# Nanobody changes against a Pandoraea cupin domain-containing protein

The target is a cupin domain-containing protein from Pandoraea, possibly a single domain of it.

Target sequence: MTAPALITFAPAQAGEAIFDHPAQARRLEGNPQRVTRPFYTDALGEFDCGEWTCEPGAWRIAFGPHRQEYFSVIEGRIRISDLDGNASEFGPGDACVIPAGFEGVFEVVEPVRKHFVMFERKAQS

Starting nanobody, numbered sequentially along the chain: DVQLQASGGGSVQAGGSLRLSCVASQNISRFLFLGWYRQVPGSQRERVALIIKDWIKYAGSVEGRFTISRDNAKNSIYLQMNNLKPEDSAVYYCRAANKKVYWGQGTQVTVSS

Predicted complex (target, then binder):
Amino acid sequence: MTAPALITFAPAQAGEAIFDHPAQARRLEGNPQRVTRPFYTDALGEFDCGEWTCEPGAWRIAFGPHRQEYFSVIEGRIRISDLDGNASEFGPGDACVIPAGFEGVFEVVEPVRKHFVMFERKAQS
Amino acid sequence: DVQLQASGGGSVQAGGSLRLSCVASQNISRFLFLGWYRQVPGSQRERVALIIKDWIKYAGSVEGRFTISRDNAKNSIYLQMNNLKPEDSAVYYCRAANKKVYWGQGTQVTVSS
């Protein structure tokens, strides 16, 4: 067995970029391209982290009861609203946790780059 | 500014129906969030039904009994309330929001057992 090494967020250590768009049924504004550059995923797929970029746009989000996300904004501006429209904005240097069960609207106000950690506990049966 | 005029409240016996209407003074298609909220005295307003573009969500307590809809040509949103229960008694408020929030004045719904 090989001892684990640190994974830095250096560009050369990024995994293959994944390109997508918000699902049509959840899309609210635009059809922004999203790019995920994964840096690390644990063996169970519970802990995913990397870098993410996104064009301006907006879509609905609904986190399940076991899914949470930490992110910090490096460039750009994000606005997240709950279903009542209470909103917070995040610019460079700001951080946020989207907790399990959160429902709302995710908006990219200015083209964004963020580091993220997504945690999703898998079934314990 | 946008004005919302709510109507259609009243008294009904349990099991009855009411249809609430809310007319906006401006084009409702400009609002991202359209909805109905209700408030029992001494409590905070609670979300009953919500439209975000084409997506509709109901509070669990009213799902299957209430239907929210909109008519952009009439600048109106509606709440069809069927199989009403005494616990549905409240003042009902329509709401429209994007960056600013606009509330209707409220319409009383009273359901007797």
């Amino acid at each position: 067995m090989t001892a684990p090494a640190l994974i830095t967020f250096a560009p050369a250590q990024a995994g293959e970029a994944i390109f997508d768009h918000p699902a049509q049924a959840r899309r609210l504004e635009g059809n922004p391209q999203r790019v995920t550059r994964p840096f690390y995923t644990d063996a169970l797929g519970e802990f995913d982290c990397g870098e993410w970029t996104c064009e301006p746009g907006a879509w609905r989000i609904a986190f399940g009861p076991h899914r949470q996300e930490y992110f910090s904004v490096i460039e750009g501006r994000i606005r997240i609203s709950d279903l009542d429209g209470n909103a917070s904005e995040f610019g460079p240097g700001d951080a946020c946790v989207i907790p399990a069960g959160f429902e709302g609207v995710f908006e990219v106000v200015e083209p964004v780059r963020k580091h993220f950690v997504m945690f999703e506990r898998k079934a314990q049966s | 500014d946008v004005q919302l005029q709510a109507s259609g409240g009243g008294s009904v016996q349990a099991g009855g129906s009411l249809r609430l209407s809310c007319v906006a003074s401006q084009n409702i298609s400009r609002f991202l969030f359209l909805g109905w909220y209700r408030q029992v005295p001494g409590s905070q307003r609670e979300r009953v039904a919500l439209i975000i573009k084409d997506w509709i969500k109901y509070a669990g307590s009213v799902e299957g009994r209430f239907t929210i809809s909109r008519d952009n040509a009439k600048n109106s949103i509606y709440l069809q309330m069927n199989n009403l229960k005494p616990e549905d008694s409240a003042v009902y408020y329509c709401r429209a929001a994007n960056k600013k929030v606009y509330w209707g004045q409220g319409t009383q719904v009273t359901v007797s057992s």

All structures are computed, and every outcome rests on scoring those predicted interfaces rather than on measurement.

## Step 1: L50A

L50A weakens the modelled interaction. In the starting sequence, which remains the working design, binder L50 in CDR2 rests against target L83. The variant cannot be placed reliably, and alanine is probably too short to cover that hydrophobic side chain.

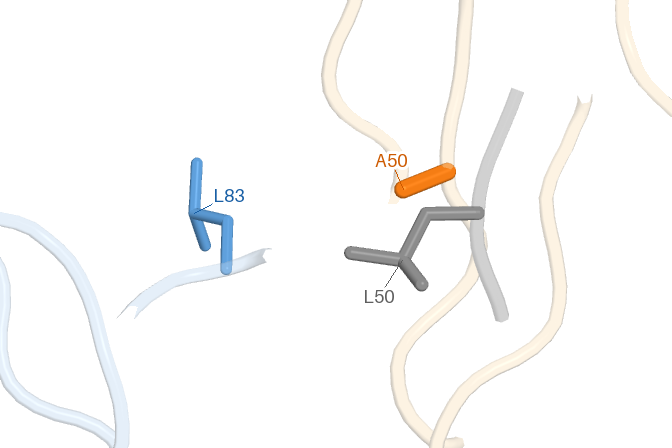
L50A beside target L83, with the old side chain gray, the new one orange and the target blue. Each close-up shows one of several predicted models, with close polar atoms joined by dashes; the discussion ignores those that don't recur across predictions.

## Step 2: K53W/W55E

K53W/W55E is inferior by the score and is dropped. In CDR2, binder K53 touches target L28, while binder W55 lies against target R60 and L83. The variant's binding mode is uncertain, and the added bulk at 53 cannot be separated from the lost ring at 55.

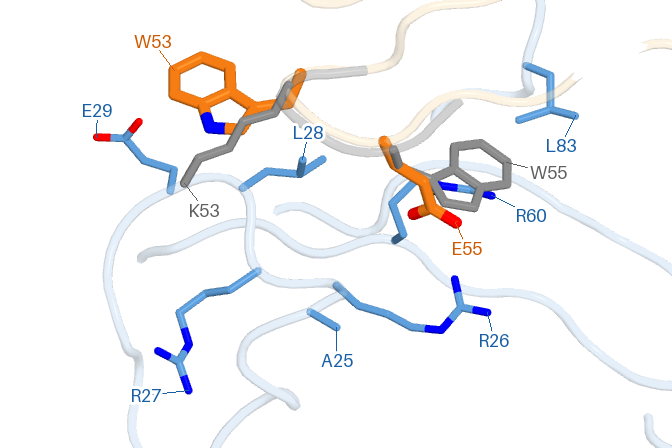
K53W/W55E near target L28, E29, R60 and L83.

## Step 3: L50F

With L50F, the modelled interface deteriorates, so leucine stays. No dependable arrangement replaces its contact with target L83. Since a smaller and a larger nonpolar residue both fare worse, this site appears to select for shape as well as hydrophobicity.

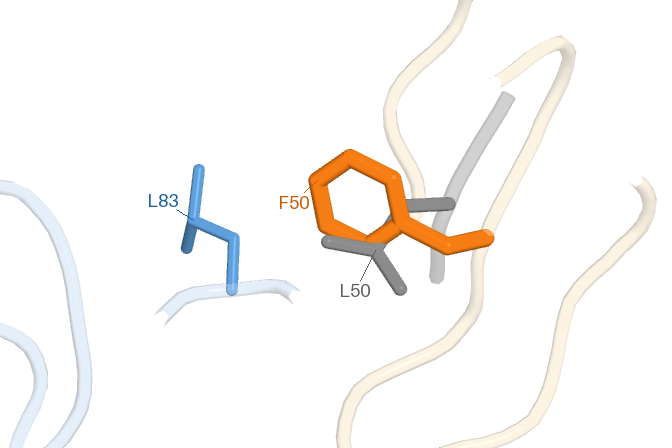
L50F beside target L83.

## Step 4: L50F/K57R

L50F/K57R is predicted to be damaging and is discarded. Binder K57 in CDR2 touches target L83 and forms a salt bridge with target E103. Arginine keeps the charge, but the complex is unresolved, as with L50F alone, so its own effect is unknown.

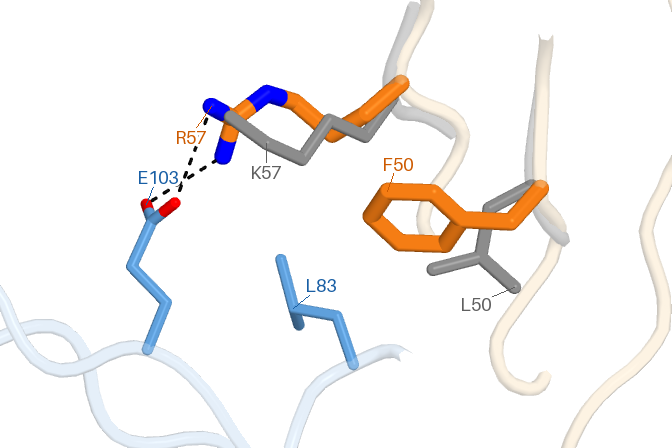
L50F/K57R with target L83 and E103.

## Step 5: I52T

I52T makes the modelled interaction weaker and is not retained. Binder I52 in CDR2 meets the nonpolar target residues L28 and V105, whereas the variant has no clear placement. Threonine is smaller and carries a hydroxyl, which likely suits this patch poorly.

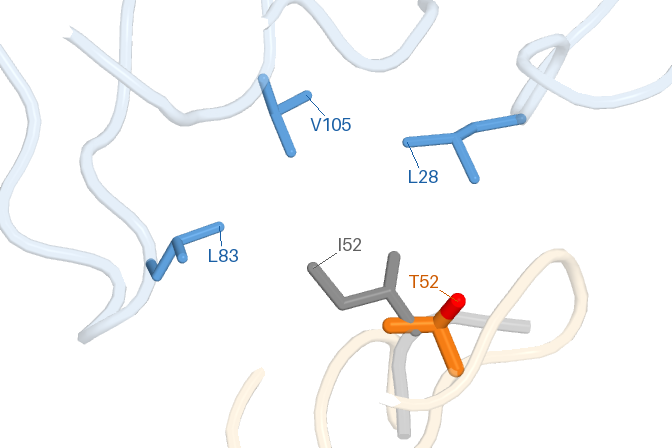
I52T, overlaid on the earlier design's pose, with target L28, L83 and V105.

## Step 6: S29T/V101P

S29T/V101P leaves the score essentially level, and the working design stands. Neither binder position, 29 in CDR1 or 101 in CDR3, contacts the target consistently before or after, which fits the neutral result.

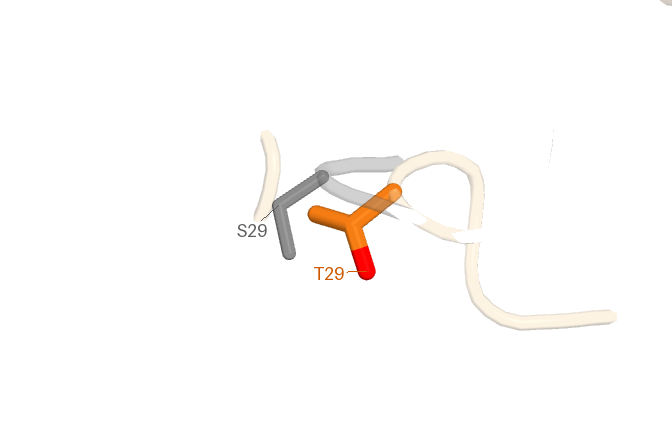
S29T, with no target residue close enough to be drawn.

## Step 7: L32G/I52L

L32G/I52L is predicted to be tolerated, but brings no gain and is not adopted. Binder position 32 in CDR1 has no persistent target contact as either residue. Binder L52 keeps target L28 and loses V105, suggesting that an aliphatic side chain of the same size can serve here.

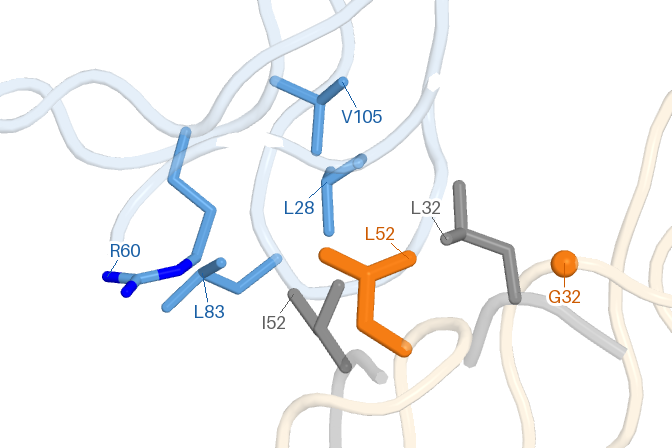
L32G/I52L with target L28, R60, L83 and V105.

## Step 8: R95L

R95L is far superior by the score and enters the working design. Binder R95 in CDR3 hydrogen-bonds to the backbone of target D84, which leucine only grazes. Elsewhere, binder F33 gains contact with target S81, binder K99 with target R79, and binder V101 with target G85, while binder W55 leaves target L83.

Removing the long, charged side chain may let the neighbouring loops settle against the target, outweighing the lost hydrogen bond.

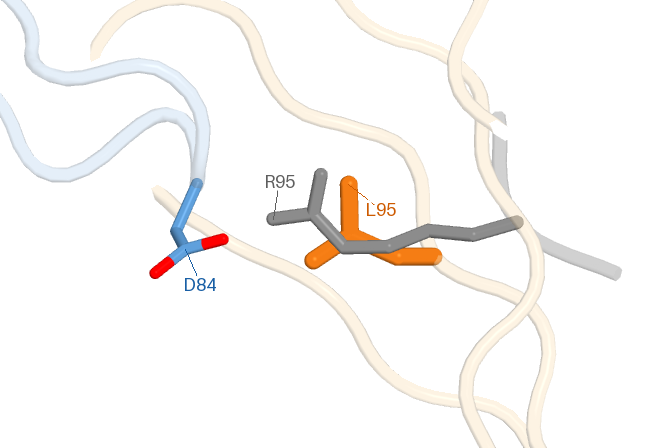
R95L beside target D84.

## Step 9: W55D/K99E

W55D/K99E sharply weakens the modelled interaction and is set aside. Binder W55 lies against target R60, and binder K99 in CDR3 touches target R79 despite their like charges. Acids might seem natural partners for both arginines, yet no credible complex emerges. Lost side-chain packing may matter more than charge, although neither change is isolated.

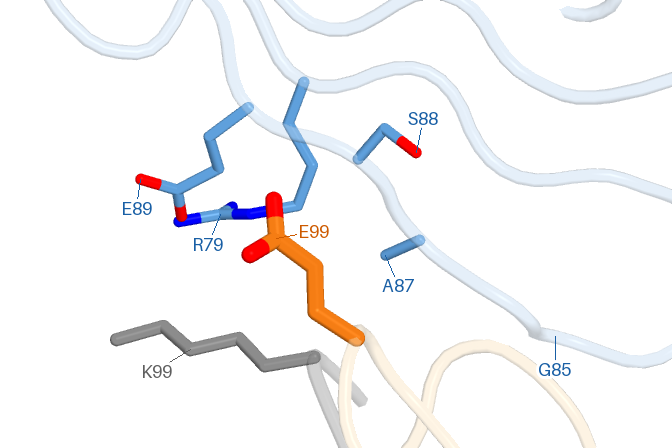
K99E, overlaid on the earlier design's pose, near target R79, G85, A87 and E89.

## Step 10: N98R

N98R improves the modelled interface and is carried forward. Binder N98 in CDR3 has no lasting target contact, but arginine reaches target E29 and E107 and forms salt bridges with both. These apparently outweigh the nearby positive charge of target R79. Binder K53 also trades a hydrogen bond to the target L28 backbone for packing and a salt bridge with target E29.

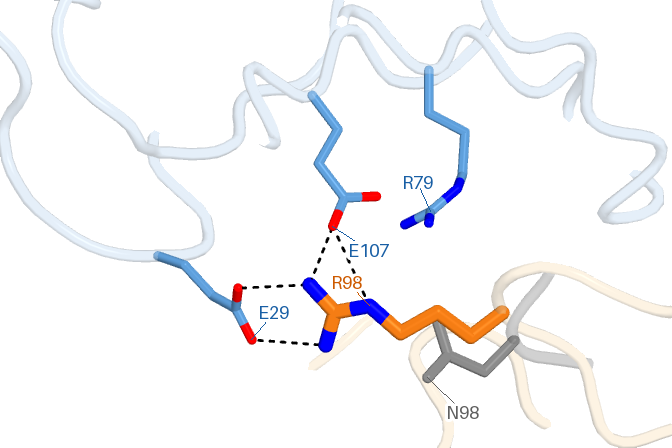
N98R with target E29, R79 and E107.

## Step 11: W55E

W55E is inferior by the score, so tryptophan stays. Glutamate replaces the ring's contact with target R60 by a salt bridge, and binder V101 gains target N86. However, binder L50 and K57 lose target L83, and binder I52 loses target V105. The ring thus appears to support the surrounding CDR2 packing in a way that a charge pair does not.

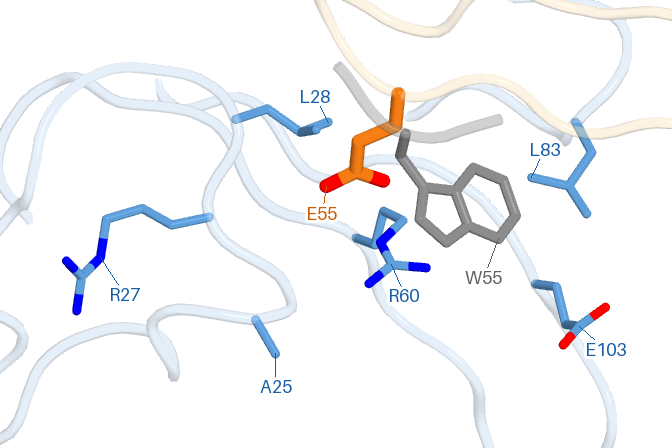
W55E near target L28, R60, L83 and E103.

## Step 12: F33R/K99L

F33R/K99L is predicted to be severely damaging and is discarded. Binder F33 in CDR1 covers target S81, L83, G85 and V105, and binder K99 touches target R79. The variant's position is indeterminate. A charge on the largely nonpolar patch under position 33 is a plausible cause, but K99L may contribute.

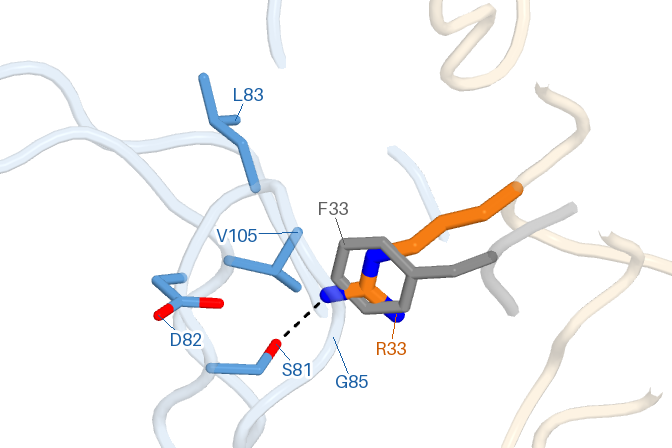
F33R near target S81, L83, G85 and V105.

## Step 13: I52Y

With I52Y, the modelled interface deteriorates greatly, and the working design is unchanged. Isoleucine fits against target L28 and V105, while tyrosine yields no trustworthy arrangement. Its ring is probably too bulky for the space.

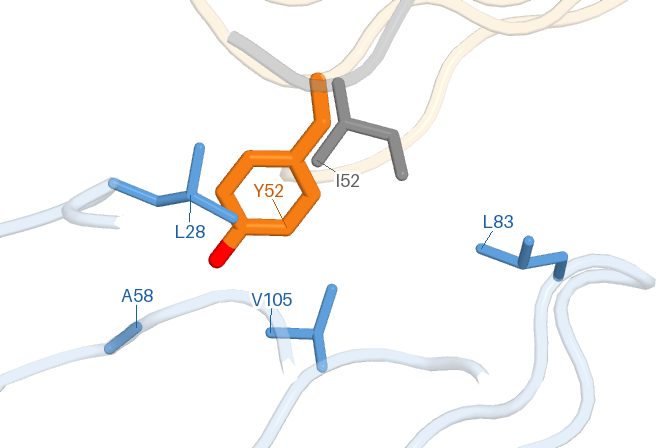
I52Y with target L28, A58, L83 and V105.

## Step 14: F33I/I52L

F33I/I52L is predicted to be advantageous, and both changes join the working design. Binder I33 retains target L83 and V105 but gives up S81 and G85. Binder L52 retains target L28 and exchanges V105 for R60.

Binder L32 gains target A58 and binder W55 regains target L83, while binder R47 loses its contact with target L83 and binder K53 loses its packing and salt bridge with target E29. The aliphatic pair may fit the hydrophobic patch more closely, but neither change can be credited alone.

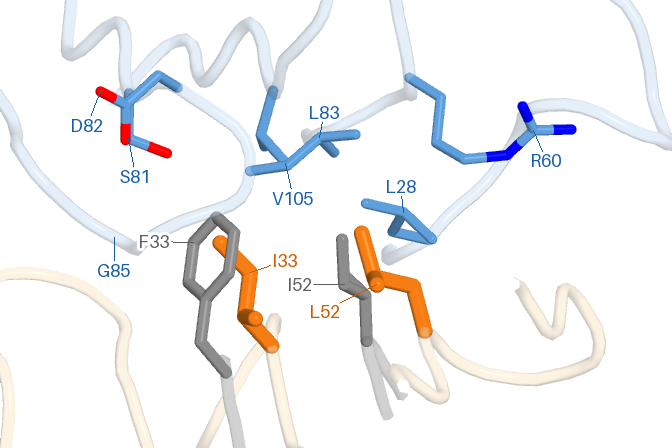
F33I/I52L with target L28, R60, L83 and V105.

## Step 15: L32Y/R98L

After L32Y/R98L, the modelled interaction is much weaker, and neither change is kept. Binder Y32 keeps leucine's contacts with target L28 and A58, adds E29, V105 and E107, and hydrogen-bonds to E107. Binder L98, however, forfeits the salt bridges to target E29 and E107 and only brushes target R79. Binder L52 also loses target R60.

Given step 10, the lost salt bridges are a likely cause, though tyrosine's own effect is not isolated.

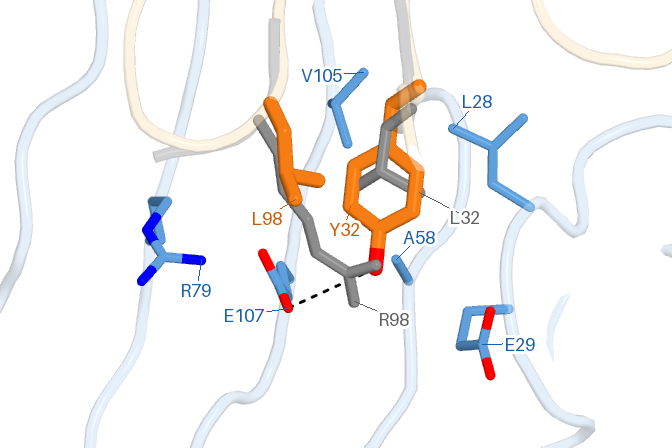
L32Y/R98L with target L28, E29, A58, R79, V105 and E107.

## Step 16: L50S/K53L

L50S/K53L is far inferior by the score and is dropped. Binder L50 and K53 contact target L83 and L28 respectively, and the variant cannot be located with confidence. A small polar serine at 50 fits the earlier pattern of losses there, but the share due to K53L is unknown.

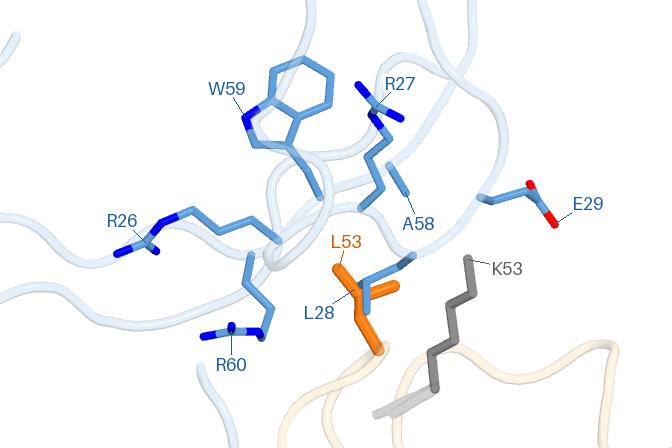
K53L, overlaid on the earlier design's pose, near target R27, L28, E29 and R60.

## Step 17: L52F

L52F is predicted to be highly damaging, so leucine remains. Binder L52 sits against target L28 and R60, and the variant has no well-defined binding mode. Phenylalanine lacks tyrosine's hydroxyl yet fares similarly, pointing to ring bulk as the likely problem.

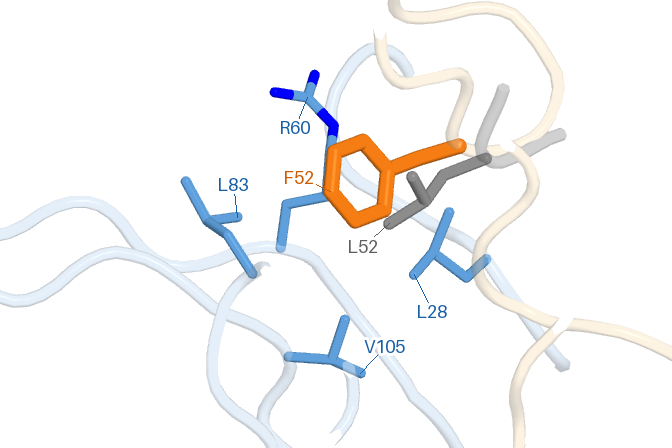
L52F with target L28, R60, L83 and V105.

## The resulting design

The best design overall carries F33I/I52L/R95L/N98R. It is far superior to the start by the score, and its interface is predicted with confidence.

Final sequence: DVQLQASGGGSVQAGGSLRLSCVASQNISRFLILGWYRQVPGSQRERVALILKDWIKYAGSVEGRFTISRDNAKNSIYLQMNNLKPEDSAVYYCLAARKKVYWGQGTQVTVSS

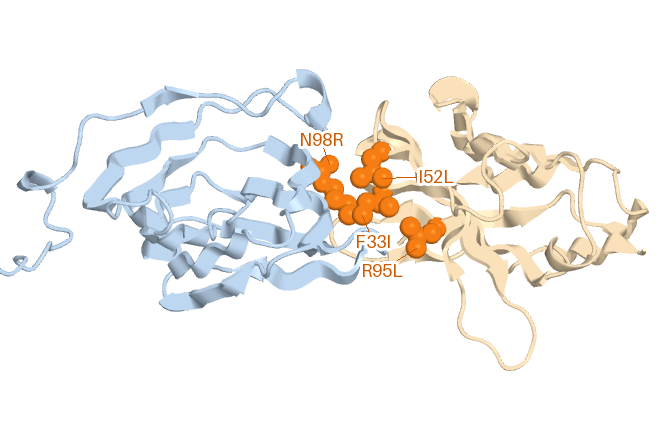
The whole final complex, with the target pale blue, the binder pale orange and side chains that differ from the start as orange spheres.

## What the predictions favor

The predictions favor closely fitted nonpolar side chains over target L83, L28 and V105. On the binder, that means leucine at 50, leucine or isoleucine at 52, and tryptophan at 55, which also covers target R60. Isoleucine at 33 is favored together with L52. Binder L32, K53 and K57 border this patch.

Polar contacts flank the hydrophobic centre. Binder framework residues Y37 and R47, never varied here, hold target D84 by a hydrogen bond and a salt bridge. At binder position 95 nearby, leucine is strongly preferred to arginine. Arginine at 98 suits target E29 and E107, while binder K99 and V101 rest against target R79 and G85.

The models disfavor shrinking or enlarging binder position 50, placing threonine or an aromatic ring at 52, and replacing W55 with an acid. Combinations that put a charge at 33 or remove the positive charge at 98 or 99 also fare poorly. An added salt bridge or hydrogen bond is not expected to help when it comes at the cost of established packing or charge pairs.